Antibody Fv variants against a Bacillus PqqD family protein

The target was a PqqD family protein from Bacillus: MLRILLNKDLLVYEENNEMILINMVKNKFYALDYMGTVIWKEIVREKNVKKIIEYICNEFNAEYQEVEDDILNFIFELKKAGVIKIA

The starting Fv, numbered sequentially along each chain, was: VH: QVQLVQSGAEVKKPGSSVKVSCKASGGSISRVAISWVRQAPGQGLEYLGWIIPDLGVVKYNEKFKGRVTITADKSTSTAYMELSSLRSEDTAVYYCARAERNTSYGHLGLDYWGQGTMVTVSS VL: DVVMTQSPLSLPVTLGQPASISCRSSQSLLGFLGDNSLYWFQQRPGQSPRRLIYKASNRASGVPDRFSGSGSGTDFTLKISRVEAEDVGVYYCMQSKLRPPTFGQGTKLEIK

Predicted starting complex, target first:
């Protein structure tokens, strides 16, 4: 099971259901649109990737395979950006 | 810019296996997702599966489940696709493809493609 | 699997004239994120495919602005405003909303 570890050096700014994540160590930012913000908030609450996928499926009445692929890709982007680690 | 260089053409007998390599240059394979697609002569494109080496995740087209194995070796920046129990209808050009480094423009992107590897299955 | 149907399958075009290719999916490609998981690829003779359009309407890096994509749900269109000689090849649409990703049959664009 994939589990997410949050980078402790992030500064978070949220406005109008969108978000900017700032990596204080690398002095870089990563912008999240509305859905990215929704997914990020669930990541903060729930670190188990399978449970995150299940939550999004239920919340948006979406197909598991569609959500799984999008969540895996999103998590991969966040990891590449230094926002999270995977355990 | 990341380049994908694939192994050379192969001629195989029915019932055997083939393993095609896909080496990333100009960047680490651990930082990209790799997809595998094939194209039979004069035909369209058919998706086989994909791997995210950094996450340890692999997914297959159910049509090929049990016959296809997709792996990656981070130390050599090389992804592999192995197809077993070959049949004549498996004759095709096999491509690897990757997403742009900082992009998720869809299902793990098919942004940059290798040159293709011709696999011919004949008795 | 999601079936992708392209029209026409053969498209002879005069240099400098517009071209239009249709792609229809057997089910909606509109995802929970609000975009359409529909992609266009170009395969020039003897070459690997190259991505032209992602998420129905966005041009990939390095793609000339004479290429544009439109559509939503089940009906999508690729347009070339003024066909050039280098545009000869086969064009494929692809969906990635549901596994496995699937491609249309291809549209062969030729200069007449």

All structures and binding outcomes described here were predicted by computation, and none was measured.

Heavy R31Q + D54E with light L98H + R99P gave a far lower predicted affinity than the starting design, which remained the baseline. In that design, light Arg99 in CDR-L3 formed salt bridges with target Glu68 and Asp69, and light Leu98 lay against target Glu63. Heavy Asp54 in CDR-H2 paired with target Lys79, while heavy Arg31 in CDR-H1 hydrogen-bonded to the backbone of target Lys80. The variant could not be placed reliably, so its contacts were unknown, although proline has no charge with which to replace the arginine's salt bridges.

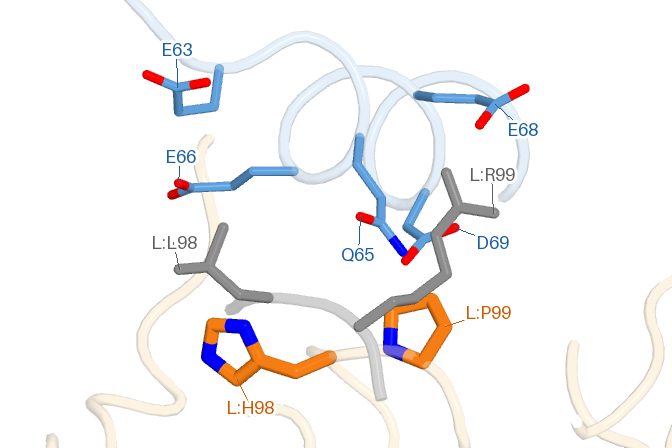
Light R99P + L98H near target Glu63, Gln65, Glu68 and Asp69, with old side chains in gray, new ones in orange and target residues in blue. Each close-up shows one of several predicted models, with close polar atoms joined by dashes; the text follows the consensus of the predictions, so the two can differ.

With heavy R31D + V32Y in CDR-H1, predicted affinity was higher. Heavy Asp31 gave up the arginine's hold on target Lys80 and only grazed it, and heavy Tyr32 brushed target Phe76 as lightly as valine had. The contacts did not explain the gain, though an acid may suit the neighborhood of target Lys79 and Lys80 better than another positive charge. Both replacements entered the baseline.

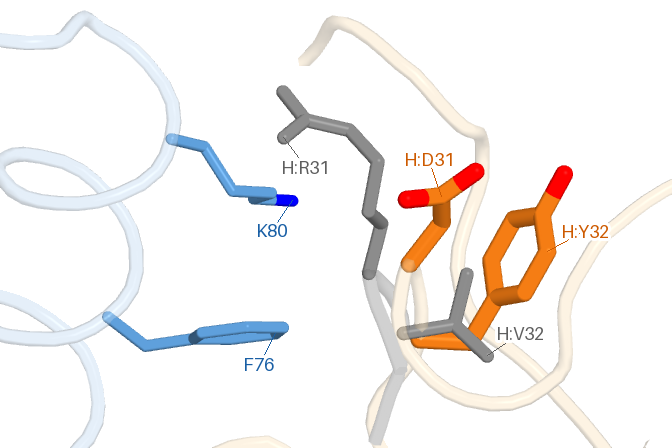
Heavy R31D + V32Y beside target Phe76 and Lys80.

Heavy R101W + Y105R + G106Q with light L33R raised predicted affinity. In CDR-H3, heavy Trp101 packed against target Asn73 and Glu77, whereas the arginine had found no stable partner. Heavy Arg105 and Gln106 made little or no contact. In CDR-L1, light Arg33 kept the leucine's packing on target Met35 and Asp70 and added a salt bridge to that aspartate. Heavy Trp50 and Ile52 also packed more widely. The tryptophan and the new charge pair were the likeliest contributors, and all four replacements were carried forward.

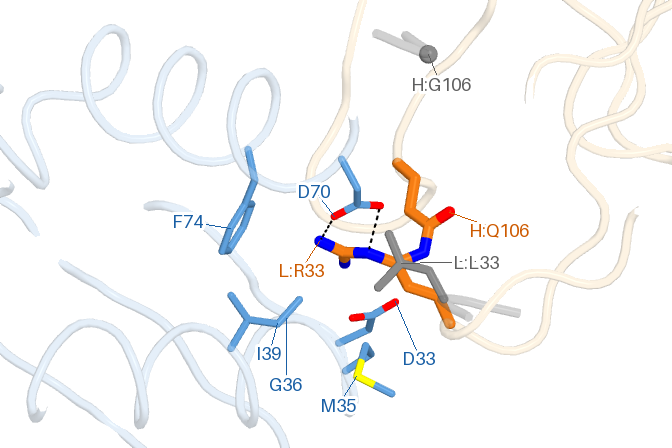
Light L33R and heavy G106Q with target Met35, Asp70 and Phe74.

Predicted affinity fell with heavy Y32V + D54Y, and the baseline was kept. Heavy position 32 stayed marginal with either residue. Heavy Tyr54 lay against target Phe76 and Lys79 and made a backbone hydrogen bond to the lysine, but the aspartate's salt bridge was gone. So was a backbone hydrogen bond that heavy Asp31 made to target Lys80 in the baseline. Extra packing apparently did not make up for these losses.

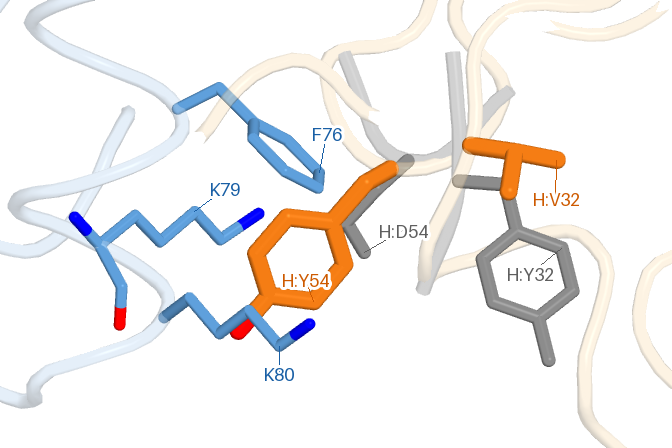
Heavy D54Y + Y32V with target Phe76, Lys79 and Lys80.

The variant heavy D54F + W101G had a lower predicted affinity and was set aside. Heavy Phe54 reached target Phe76, Lys79 and Ile86 but could not pair with the lysine's charge. Glycine at heavy 101 left no side chain to cover target Asn73 and Glu77. The binder shifted, and heavy Ile52 came away from target Asn73 and Phe76.

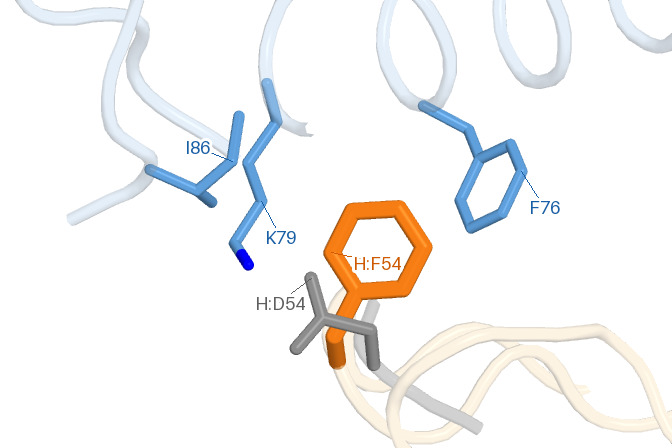
Heavy D54F among target Phe76, Lys79 and Ile86.

Combining heavy D54P with light R33G + L98I + R99I made predicted affinity far lower. Heavy Pro54 and light Ile99 still touched the target, but light Gly33 and Ile98 had no lasting contact. The salt bridges from the replaced residues to target Lys79, Asp70, Glu68 and Asp69 all disappeared, which probably accounted for the large drop. A new bridge from heavy Arg105 to target Asp33 did not rescue the variant.

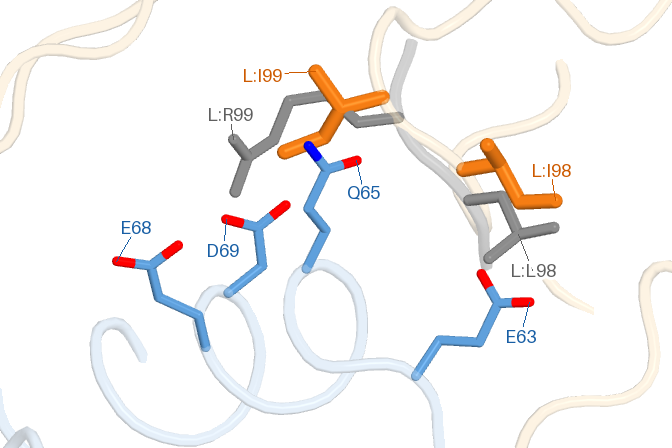
Light R99I + L98I facing target Glu63, Gln65, Glu68 and Asp69.

Heavy W50I + D54V + L55I + W101V also came out far lower in predicted affinity. Heavy Ile50 lost the tryptophan's contact with target Asp69, heavy Val54 lacked the salt bridge, and heavy Val101 no longer reached target Asn73. Heavy Ile55 kept target Ile86 but traded target Ile75 and Phe76 for Leu2 and Leu72. These branched aliphatic residues seemed poor substitutes for broad rings and a charge on a partly polar helix.

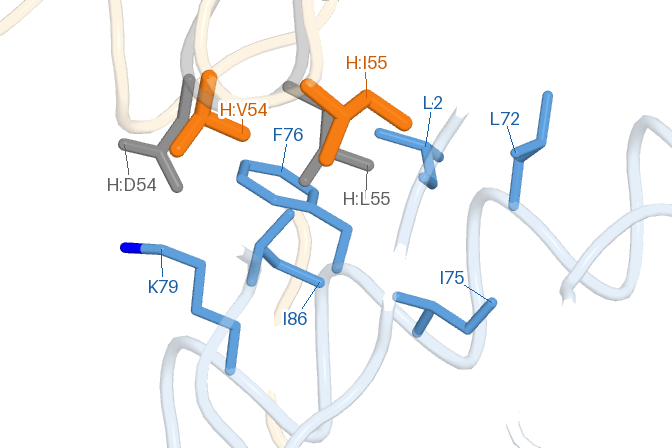
Heavy L55I + D54V with target Leu2, Leu72, Ile75, Phe76, Lys79 and Ile86.

For heavy I52L + D54S with light G31I + R33K, predicted affinity was lower than the baseline's. Heavy Ile52 in CDR-H2 had spanned target Leu72, Asn73 and Phe76, while leucine held only the phenylalanine. Heavy Ser54 hydrogen-bonded to target Lys79 in place of the salt bridge. Light Lys33 still paired with target Asp70 but lost the arginine's packing, and new contact between light Ile31 and target Glu66 evidently did not compensate.

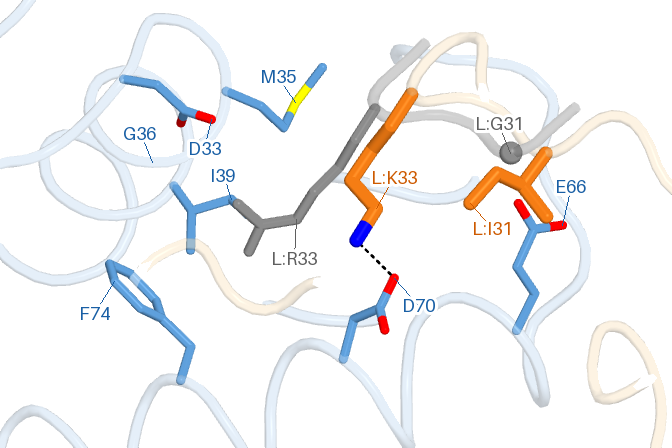
Light R33K + G31I near target Met35, Glu66 and Asp70.

Heavy S104L with light R99N lowered predicted affinity. Heavy Ser104 had only skimmed target Ala31 and Asp33, and leucine found no firm contact. Light Asn99 stayed against target Gln65 but, being short and neutral, could not bridge to target Glu68 and Asp69. That loss was the more plausible cause, although the two replacements were not separated.

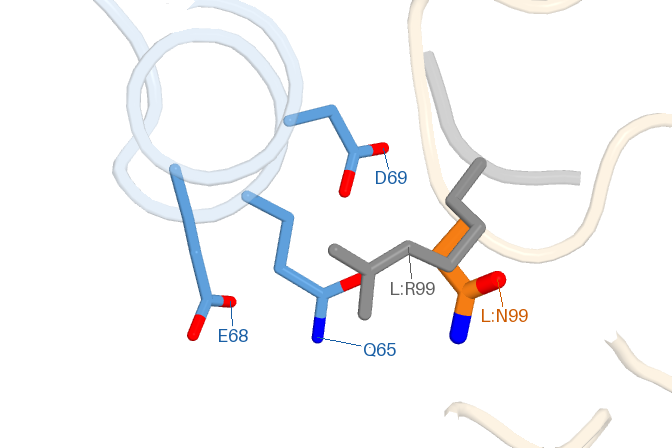
Light R99N beside target Gln65, Glu68 and Asp69.

A far lower predicted affinity followed heavy D31E with light F32K. Light Phe32 in CDR-L1 had nestled among target Ile56, Ala62, Glu66, Val67 and Asp70, with a backbone hydrogen bond to the glutamate. Lysine hardly touched this site despite the nearby acids, suggesting that its nonpolar surface mattered more than its charge. Heavy Glu31 also lost the backbone hydrogen bond to target Lys80.

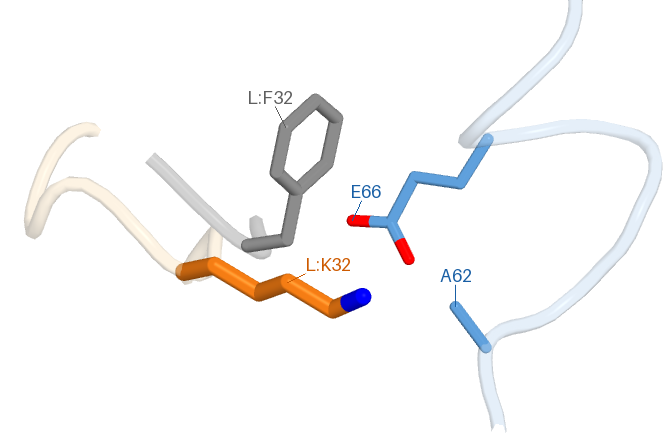
Light F32K near target Ala62 and Glu66, with the old binder laid onto the new pose.

Light F32M + R99G left predicted affinity far lower as well. No dependable bound arrangement emerged, so the new residues had no contacts to interpret. The variant removed both the ring seated by target Ile56 and Val67 and the arginine facing target Glu68 and Asp69, which may have left the light chain too little to hold on with.

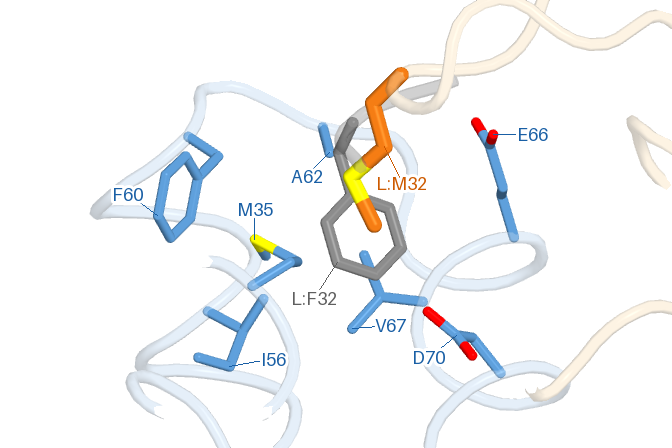
Light F32M with target Ile56, Phe60, Ala62, Glu66, Val67 and Asp70.

With heavy I52V + D54S, predicted affinity was lower. Like leucine before it, heavy Val52 retained target Phe76 but missed Leu72 and Asn73 on the same helix, hinting that both the length and the branching of isoleucine fitted here. Heavy Ser54 made a backbone hydrogen bond to target Lys79 without a charge pair. Either replacement could have caused the decline.

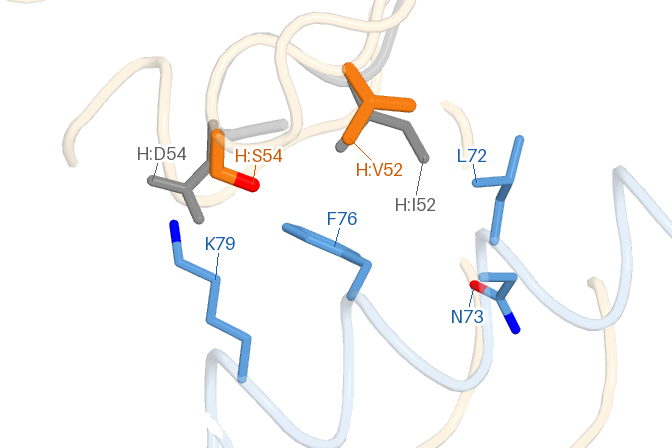
Heavy I52V + D54S along target Leu72, Asn73, Phe76 and Lys79.

Heavy D54S + V57L likewise gave a lower predicted affinity. This time the serine made only glancing contact with target Phe76 and Lys79. Heavy Leu57 kept the valine's contact with target Leu72 and extended to target Leu2, and CDR-H3 gained contacts too. These additions appeared insufficient against the missing salt bridge and the packing lost by heavy Trp50 and Ile52.

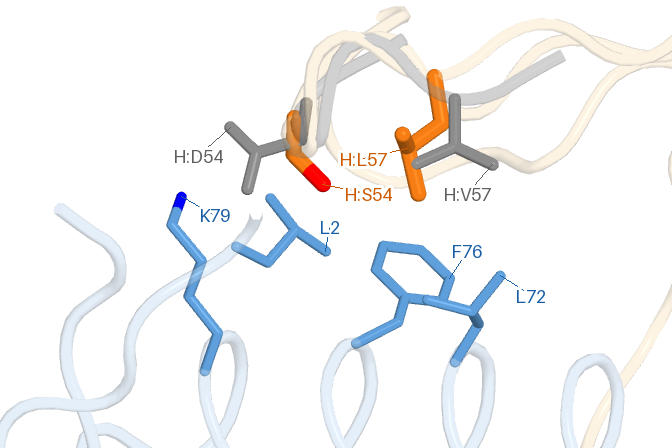
Heavy V57L + D54S with target Leu2, Leu72, Phe76 and Lys79.

Predicted affinity was lower for heavy T103I with light F32H. Heavy Thr103 in CDR-H3 had hydrogen-bonded to target Tyr30 and packed on target Tyr30, Phe74 and Glu77. Isoleucine lost the bond and exchanged target Phe74 for Leu78. Light His32, smaller and more polar than phenylalanine, only skirted the site that ring had filled, and neighboring light Arg33 lost its hold on target Met35 and Asp70.

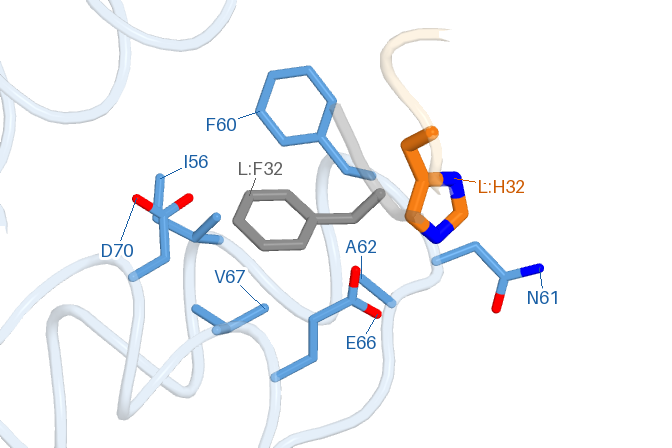
Light F32H near target Ile56, Phe60, Ala62, Glu66 and Val67.

Heavy A33V + I52L with light G31R + R33K resulted in a far lower predicted affinity. Heavy Val33 lost the alanine's faint contacts, and heavy Leu52 again held only target Phe76. Light Arg31 packed on target Glu66 and took over the salt bridge to target Asp70, leaving light Lys33 against target Met35. Heavy Asp31, Trp50 and Trp101 also lost contacts, so the damage may have been spread across the interface.

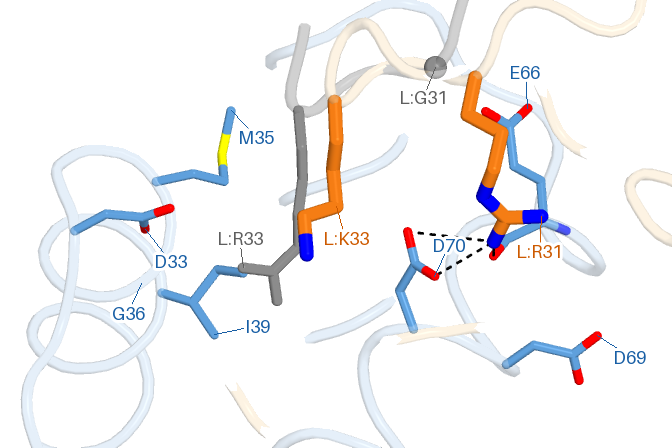
Light R33K + G31R with target Met35, Glu66 and Asp70.

Heavy W101K + T103I left predicted affinity about the same, and the baseline stood. Heavy Lys101 packed on target Asn73 and Glu77 as tryptophan had, so a ring did not seem essential there. Heavy Ile103 again lay against target Tyr30, Glu77 and Leu78 without the hydrogen bond. Its tolerance here pointed to light F32H as the likelier cause of the earlier drop with heavy T103I.

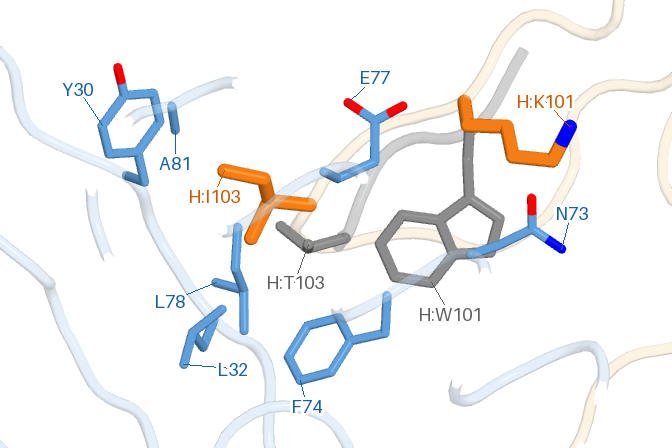
Heavy T103I + W101K beside target Tyr30, Asn73, Phe74, Glu77 and Leu78.

Predicted affinity was essentially unchanged by heavy T103S + S104D, which was not carried forward. Heavy Ser103 only brushed target Tyr30 and Glu77, and heavy Asp104 made no persistent contact. Giving up the threonine's packing and hydrogen bond at so little cost suggested that this stretch of CDR-H3 contributed little.

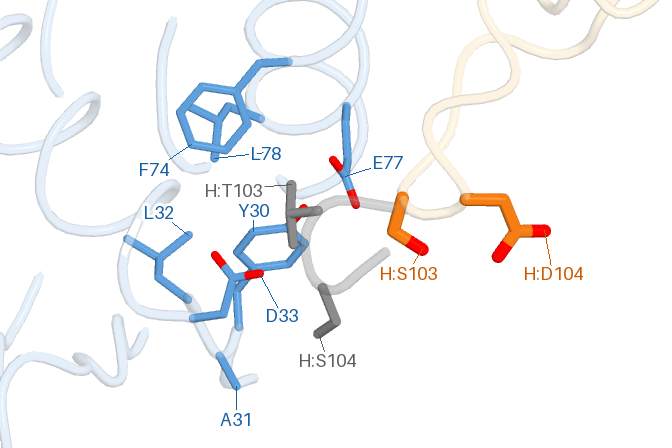
Heavy T103S + S104D near target Tyr30, Ala31, Asp33, Phe74 and Glu77.

Heavy R105Y + Q106G, which restored the starting residues at both positions, gave a higher predicted affinity and became the baseline. Neither residue at heavy 105 engaged the target steadily, and both residues at heavy 106 merely grazed target Asp70. These contacts offered no explanation, though glycine may have let the loop settle more comfortably. The result suggested that the earlier four-replacement gain had come from heavy R101W, light L33R or both.

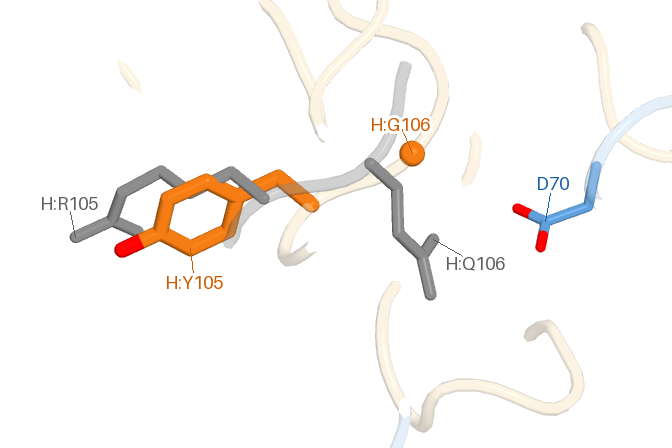
Heavy Q106G + R105Y with target Asp70.

This last variant was the best overall, with a confidently modelled interface and a far higher predicted affinity than the start. It carried heavy R31D + V32Y + R101W and light L33R: VH: QVQLVQSGAEVKKPGSSVKVSCKASGGSISDYAISWVRQAPGQGLEYLGWIIPDLGVVKYNEKFKGRVTITADKSTSTAYMELSSLRSEDTAVYYCARAEWNTSYGHLGLDYWGQGTMVTVSS VL: DVVMTQSPLSLPVTLGQPASISCRSSQSLLGFRGDNSLYWFQQRPGQSPRRLIYKASNRASGVPDRFSGSGSGTDFTLKISRVEAEDVGVYYCMQSKLRPPTFGQGTKLEIK

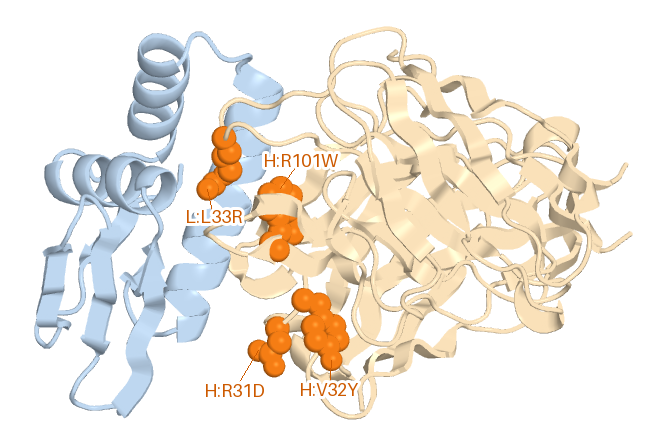
The whole final complex, with the target in pale blue, the binder in pale orange and the side chains that differ from the start as orange spheres.

Taken together, the predictions favored a binder that matched the charges along the target helix from Gln65 to Lys80. At its acidic end, they favored light Arg99 against target Glu68 and Asp69, and light Arg33 against target Asp70, where arginine combined packing and a salt bridge as lysine did not. Heavy Lys59, never varied, also paired with target Glu68. At the basic end, they favored heavy Asp54 against target Lys79 and, less clearly, heavy Asp31 near target Lys80.

The favored packing came from light Phe32 in the site lined by target Ile56, Ala62 and Val67, and from heavy Ile52 across target Leu72, Asn73 and Phe76, flanked by heavy Trp50, Leu55 and Val57. Heavy 101 suited a side chain that lay against target Asn73, as tryptophan and lysine did and the starting arginine did not. Heavy 103 and 104 seemed more permissive, and tyrosine with glycine was preferred at heavy 105 and 106.

The predictions argued against trading salt bridges for hydrophobic bulk or neutral hydrogen bonds, putting polar residues at light 32, and shrinking heavy 101. Every variant that replaced heavy Ile52, heavy Asp54, light Phe32 or light Arg99 had a lower predicted affinity. Because replacements always came in combination, these preferences rested on recurring patterns rather than on tests of single positions.